# Recognition of small nuclear ribonucleoprotein G by a minibinder

The target was the eukaryotic small nuclear ribonucleoprotein G.

Target sequence: MSKVQAPELKKFMDKKLSVTLNANRQVTGVLRGFDQFMNIVLDQTTDDREKTECGMVVIRGASIILMEALEA

Starting binder sequence: PSMEERIEKIMKKYKKELKDIELKIYKISEDSLFVRFKTKNGDTLDFFFFQPQKILFIQSKVKGNKELEELKEEIKKDVKEEFQ

In silico complex, binder last:
Amino acid sequence: MSKVQAPELKKFMDKKLSVTLNANRQVTGVLRGFDQFMNIVLDQTTDDREKTECGMVVIRGASIILMEALEA
Amino acid sequence: PSMEERIEKIMKKYKKELKDIELKIYKISEDSLFVRFKTKNGDTLDFFFFQPQKILFIQSKVKGNKELEELKEEIKKDVKEEFQ
Repeated sequence: MSKVQAPELKKFMDKKLSVTLNANRQVTGVLRGFDQFMNIVLDQTTDDREKTECGMVVIRGASIILMEALEA
Repeated sequence: PSMEERIEKIMKKYKKELKDIELKIYKISEDSLFVRFKTKNGDTLDFFFFQPQKILFIQSKVKGNKELEELKEEIKKDVKEEFQ
């Protein structure tokens, strides 16, 4: 029987993620780093409403409601 | 209600609406749940919920499966409303 394990963010490095934050903010970017508290670094980050690139940003894990891998 | 119970309530709502889908919920640690919906043809939609960070992570392997794509979007909407 295979153990069910929490997802490892490592396998999503360099993959595009959609990240939903508090106050219904949604951003999309490429995962470049993370830590044990789910703080993440996204690159080529866009705010989904403005569709402008924000470059490299750090997102606090506490601000994240939901993440989705956009590229399998 | 606990964050776990709030997530389970959301997930179980859709089990009642979808008669040909299997729902399994696993507690994988004190702070984490794994949720899987599985169709008869073997397609899956997986969610991981992490406490205390309150993060829902979605692994989307459902391209080409409209039922699971729609389910995913409805669950995302409910989660955003629950934890905004």

All structures and outcomes described here were predicted by computation, and none was measured in an experiment.

## The second helix and the fourth strand

The first trial put isoleucine in place of Asp78, a residue of the binder's second helix with no steady target contact. In the computational screen, the change was predicted to strengthen binding, and the variant replaced the starting design as the incumbent, the best design so far. Ile78 made no steady contact either, but the binder's Phe83 now rested on target Ile65, and its Glu73 no longer lay near the like-charged target Glu68. The benefit was probably indirect, perhaps because a nonpolar side chain seated the helix better than aspartate, a poor helix former.

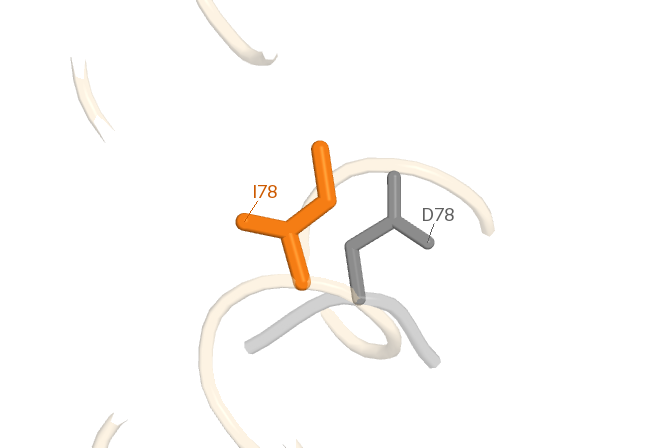
Isoleucine in place of binder Asp78, with the old side chain gray and the new one orange; target residues, blue in these close-ups, are too distant to appear here. These views use one predicted model apiece and draw its polar contacts as dashes; the text follows the consensus of the predictions, so the two can differ.

Trial 2 placed lysine at Ile55, which lay on the binder's fourth strand against target Met38 and Ile64. The variant's predicted affinity roughly matched the incumbent's, and the change was not kept. Lys55 still touched Met38 and formed hydrogen bonds to the target backbone at Gly61 and Ile64. These bonds may have just repaid the lost nonpolar contact with Ile64.

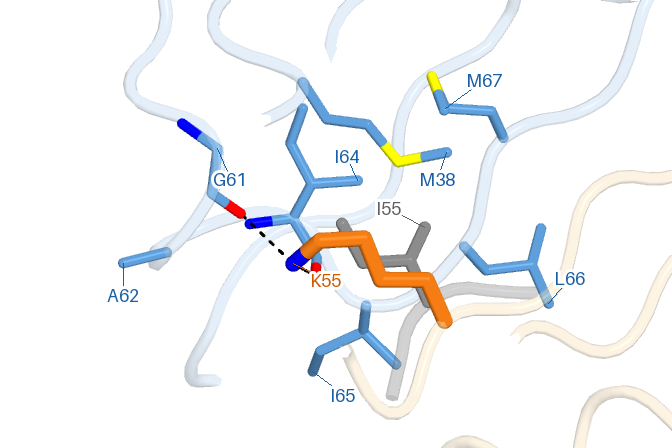
Lysine in place of binder Ile55, with target Met38, Gly61, Ile64 and their neighbors.

## The third strand and sites around it

Trial 3 introduced arginine in place of Phe50, whose ring, on the binder's third strand, lay against target Ala6 and Met38. Modelled binding deteriorated, and the incumbent stood. Arg50 only grazed target Ala6, Gln36 and Met38. A flexible, charged side chain was probably a poor substitute for a flat ring on this largely nonpolar patch.

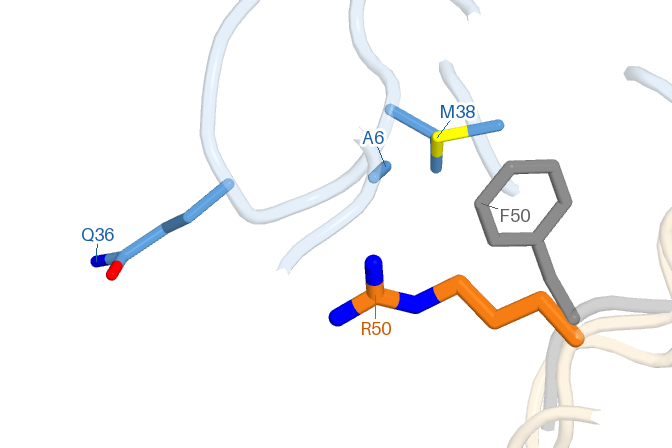
Arginine in place of binder Phe50, with target Ala6, Gln36 and Met38.

Trial 4 combined valine in place of Phe50 with tyrosine in place of Lys72. Phe50 had covered target Ala6 and Met38, while Lys72, on the binder's second helix, had lain against target Glu68 and formed a salt bridge with it. Following these changes, the binder was predicted to bind far more weakly, and both were discarded. No reliable bound arrangement emerged. Valine has less reach than phenylalanine and tyrosine lacks lysine's charge, so either or both could have been responsible.

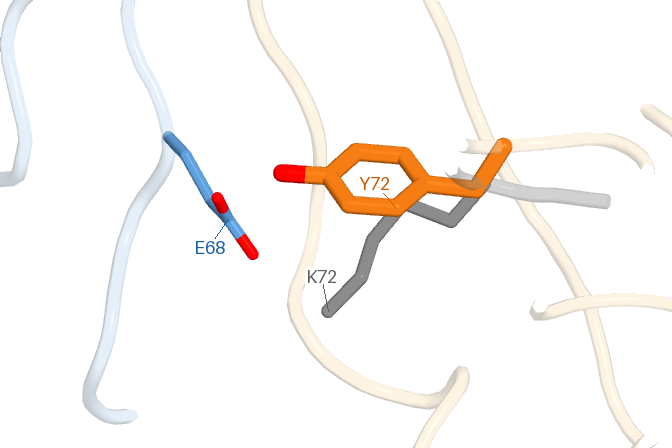
Tyrosine in place of binder Lys72, with target Glu68.

In trial 5, lysine took the place of Asn41, a binder loop residue without steady target contact. The variant was expected to bind about as tightly as the incumbent, which was retained. Lys41 also stayed clear of the target, so its charge presumably found no partner. The binder's Phe50 lost contact with target Ala6, at no evident cost.

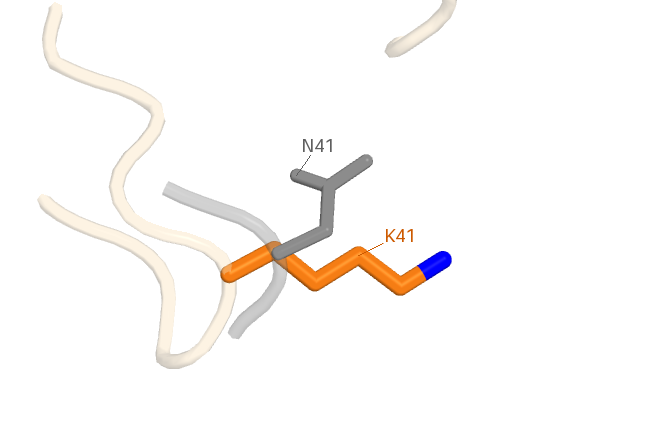
Lysine in place of binder Asn41, with no target residue near enough to be drawn.

## The fourth strand and the chain ends

Trial 6 put glutamate in place of Gln59, which sat on the binder's fourth strand against target Phe12. This made predicted binding no different to speak of, and it was not adopted. Glu59 kept the Phe12 contact and added a salt bridge to target Lys11. The new pair may have earned little more than it cost to draw both charges partly out of water.

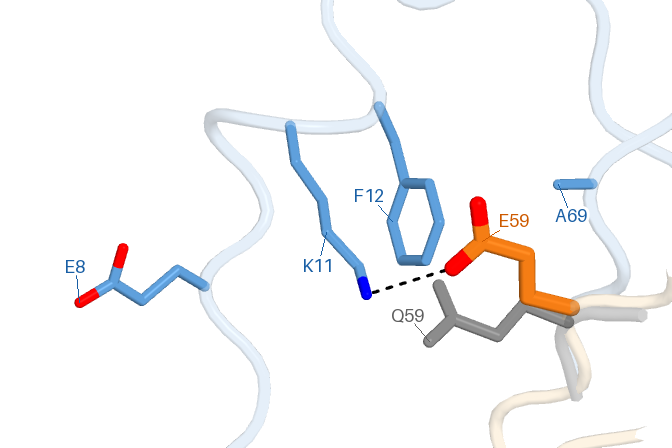
Glutamate in place of binder Gln59, with target Glu8, Lys11, Phe12 and Ala69.

Trial 7 placed isoleucine at the same Gln59, the neighbor of target Phe12. The screen predicted much weaker binding, so glutamine stayed. Ile59 still touched Phe12, while the binder's Phe50 shifted from target Met38 to Pro7. These contacts did not readily explain so large a loss. Since glutamate had been tolerated, the site may have preferred a polar side chain to a nonpolar one branched close to the backbone.

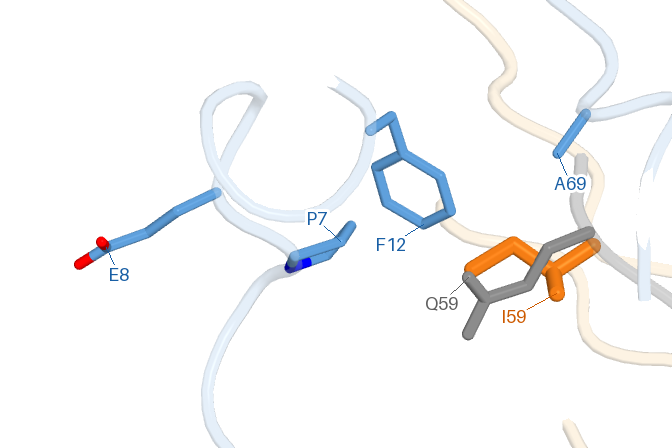
Isoleucine in place of binder Gln59, with target Pro7, Glu8, Phe12 and Ala69.

Trial 8 paired methionine in place of the binder's Pro1, which had no steady target contact, with lysine in place of Ile55, the partner of target Met38 and Ile64. Computed affinity was about level with the incumbent's, and neither change was carried forward. Met1 remained unengaged. Lys55 touched target Met38 and Gly61 and again bonded to the backbone of Gly61 and Ile64, while the binder's Phe50 gained target Pro7. As in trial 2, lysine appeared to offer an equivalent way of filling this site.

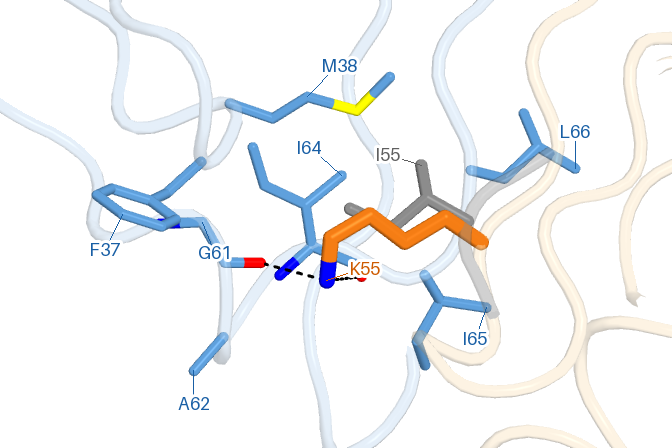
Lysine in place of binder Ile55, with target Met38, Gly61, Ile64 and surrounding residues.

Trial 9 introduced tyrosine in place of Phe83, which lay at the end of the binder's second helix against target Ile65. Predicted binding of the target improved, and this variant became the incumbent. Tyr83 preserved the contact with Ile65, and the adjacent binder residue, Gln84, gained a hydrogen bond to the backbone of target Ala23. The added hydroxyl showed no target bond of its own, so it may have helped by positioning the binder's tail.

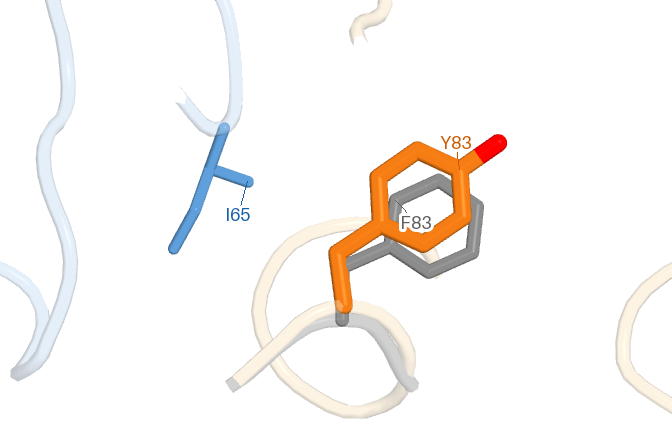
Tyrosine in place of binder Phe83, with target Ile65.

Trial 10 put phenylalanine in place of Tyr26, which touched target Val4 from the binder's first strand, and asparagine in place of Gln84, which bonded to the backbone of target Ala23. Following these changes, the modelled binder held the target about as strongly as before, and the incumbent remained. Both contacts survived, suggesting that a plain ring sufficed beside Val4 and that a shorter amide could still reach Ala23.

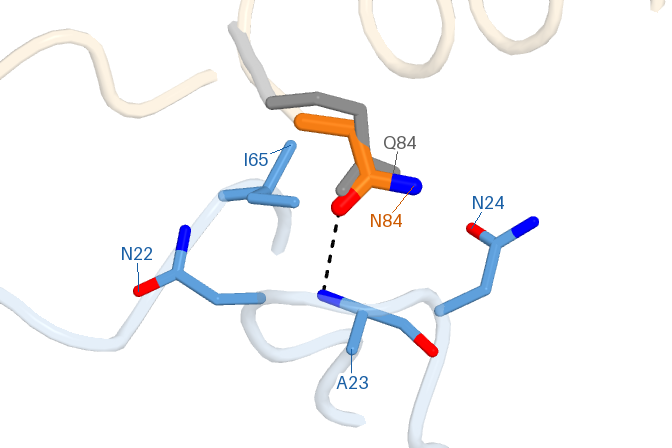
Asparagine in place of binder Gln84, with target Asn22, Ala23, Asn24 and Ile65.

## The binder's sheet and the target's N-terminal region

Trial 11 again placed arginine at the binder's Phe50, which in the current incumbent covered target Ala6, Pro7 and Met38. The variant was expected to bind less tightly and was set aside. Of those partners, Arg50 retained only Met38. The agreement with trial 3 suggested that the ring mattered because it spanned Met38 and the target's N-terminal segment together.

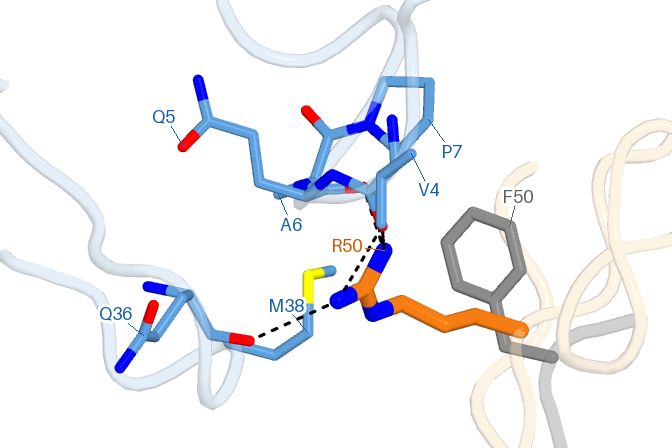
Arginine in place of binder Phe50, with target Val4 through Pro7, Gln36 and Met38.

In trial 12, methionine replaced Lys27, a residue of the binder's first strand without steady target contact. The change made computed binding neither clearly stronger nor weaker, and it was dropped. Met27 found no steady partner, and a nonpolar side chain presumably had little to offer where it covered no target surface.

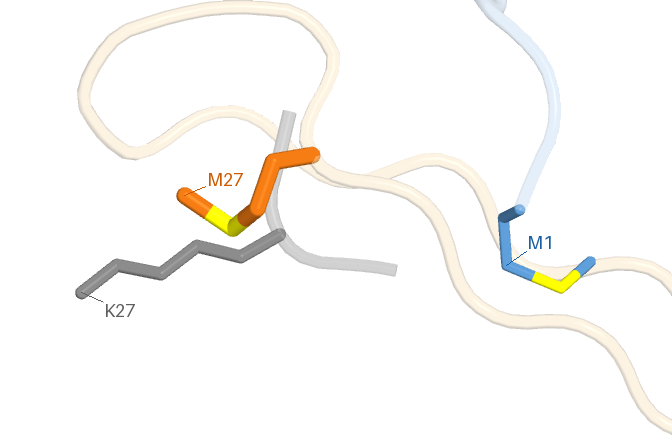
Methionine in place of binder Lys27, with target Met1.

Trial 13 combined histidine in place of Phe57 with arginine in place of Tyr83. Phe57, on the binder's fourth strand, had nestled among target Pro7, Leu9, Phe12, Met67 and Ala69, and Tyr83 had rested on target Ile65. In the screen, the pair was predicted to weaken binding greatly, and the incumbent was kept. The model could not place the variant with confidence. Both changes brought more polar groups to nonpolar surfaces, a plausible cause, although their effects could not be separated.

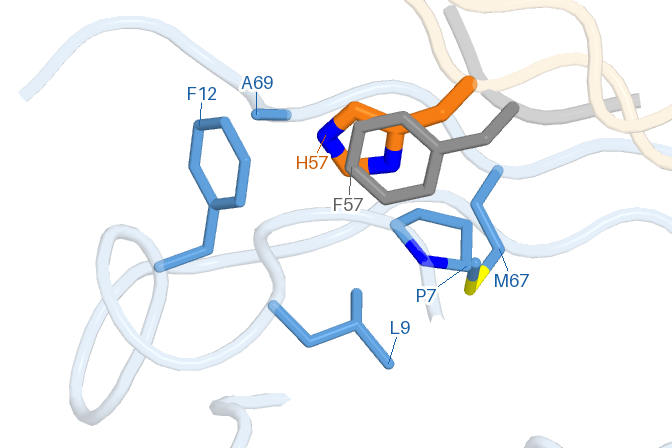
Histidine in place of binder Phe57, with target Pro7, Leu9, Phe12, Met67 and Ala69.

## The helix face over the target's strand

Trial 14 put arginine in place of Val79, which only brushed target Ile65 from the binder's second helix. Predicted affinity fell far below the incumbent's, so valine stayed. Arg79 touched target Leu66 and bonded to the backbone of Ile65, but the binder's Gln84 lost its bond to target Ala23. The long, charged side chain may have crowded a nonpolar junction and displaced the tail, outweighing its new contacts.

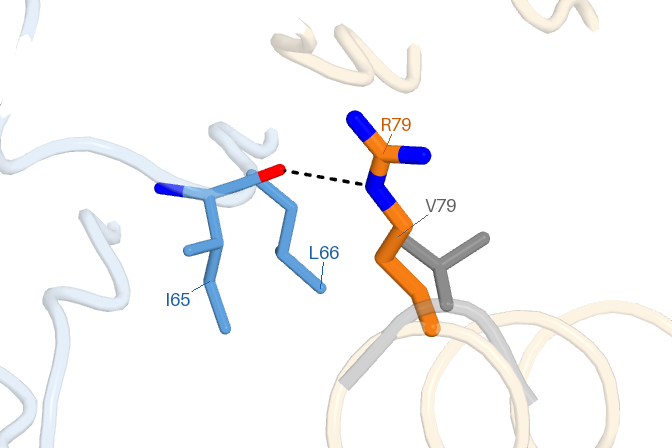
Arginine in place of binder Val79, with target Ile65 and Leu66.

Trial 15 placed valine at the binder's Lys76, which lay across target Leu66 and formed a salt bridge with target Glu68. Binding deteriorated in the model, and the change was not retained. Val76 scarcely reached Leu66, and the salt bridge was gone. Other binder residues shifted: Lys80 moved from target Thr20 to Leu66, Ile58 left Leu66, Lys72 lay less closely on Glu68, and Ile28 gained Ala6. Lysine probably suited the site because its hydrocarbon stem covered the leucine while its charged tip met the glutamate.

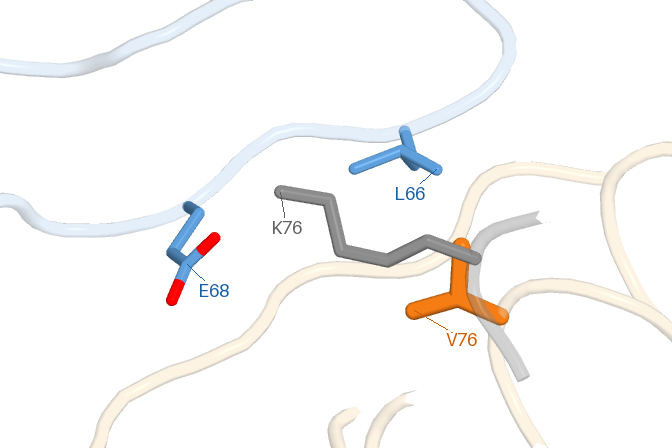
Valine in place of binder Lys76, with target Leu66 and Glu68.

## The surfaces around target Phe12 and Met38

Trial 16 introduced aspartate in place of the binder's Phe57, the ring surrounded by target Pro7, Leu9, Phe12, Met67 and Ala69. Following this change, the binder was predicted to bind far more weakly, and the incumbent stood. No dependable complex was obtained. Aspartate would probably have left the nonpolar pocket underfilled while burying an unpaired charge. Unlike trial 13, this trial isolated position 57.

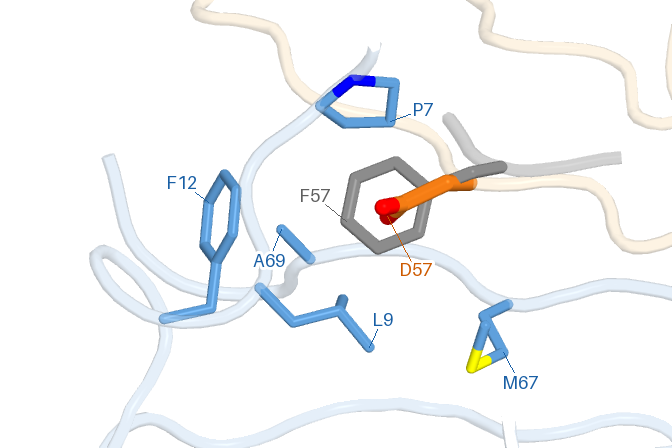
Aspartate in place of binder Phe57, overlaid on the incumbent's pose, with target Pro7, Leu9, Phe12, Met67 and Ala69.

Trial 17 put glycine in place of Ser29, a binder loop residue with no steady target contact, and asparagine in place of Gln59, which touched target Phe12. The variant was expected to bind more tightly and became the incumbent, carrying both changes. Gly29 made no steady contact, and Asn59 gave up Phe12 and merely skimmed target Ala69. Elsewhere in the binder, Phe48 gained target Glu8, Phe50 gained Val4, and Phe57 exchanged Pro7 for Met38. A more accommodating loop or a shorter polar side chain may have let these rings resettle, but neither change could be credited alone.

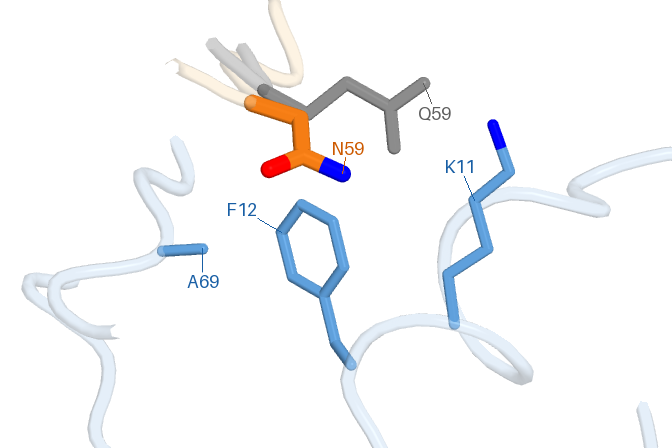
Asparagine in place of binder Gln59, with target Lys11, Phe12 and Ala69.

Trial 18 combined glutamine in place of the binder's Phe50, then covering target Val4, Gln5, Ala6 and Met38, with histidine in place of Tyr83, which rested on target Ile65. Together they made predicted binding weaker, and neither was kept. Gln50 had only slight contact with Val4 and Met38. His83 still touched Ile65, but the binder's Gln84 lost its bonds to target Ala23 and Asn24, and its Ile58 left target Leu66. The lost ring at position 50 fitted the earlier results, though the disturbed tail could also have contributed.

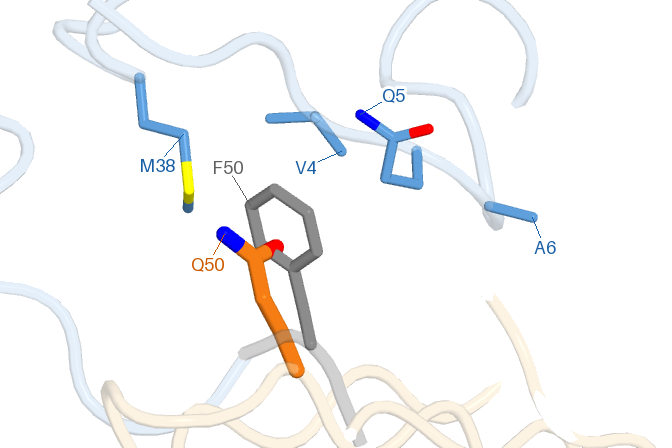
Glutamine in place of binder Phe50, with target Val4, Gln5, Ala6 and Met38.

## The interface as a whole

The best design overall came from trial 17 and differed from the start by Gly29, Asn59, Ile78 and Tyr83. Its interface was modelled with confidence, and it was predicted to bind far better than the starting design.

Final binder sequence: PSMEERIEKIMKKYKKELKDIELKIYKIGEDSLFVRFKTKNGDTLDFFFFQPQKILFINSKVKGNKELEELKEEIKKIVKEEYQ

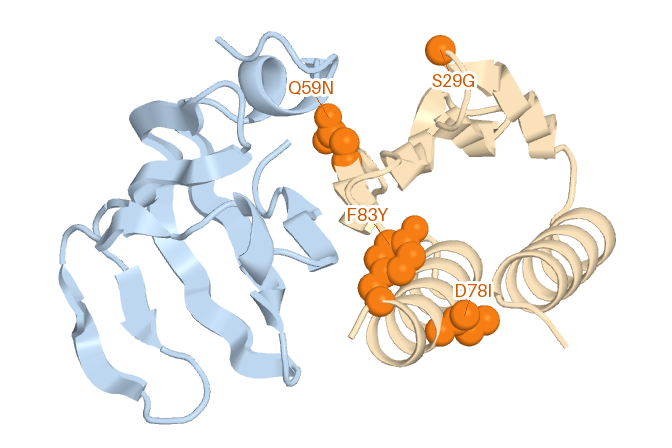
The final complex, with the target pale blue, the binder pale orange and the side chains that differ from the start as orange spheres.

The predictions favored a binder that paired a strand with the target's and flanked it with nonpolar side chains. Binder Leu56 and Ile58, which were never varied, supplied backbone hydrogen bonds to target Ile65, Met67 and Ala69. Phenylalanine was favored at binder position 57, against target Leu9, Phe12, Met38 and Met67, and at position 50, between Met38 and the target's N-terminal segment. Beside them, binder Phe48 covered target Pro7 and Glu8, and position 55 accepted isoleucine or lysine.

Along the binder's helix, the predictions favored a long, positive side chain at position 76, which shared target Glu68 with Lys72. They also favored valine over arginine at 79, isoleucine over aspartate at 78, and tyrosine at 83 against target Ile65, followed by an amide able to reach target Ala23. They argued against charged residues at binder positions 50 and 57, isoleucine at 59, and any assumption that an extra hydrogen bond or salt bridge would by itself tighten binding.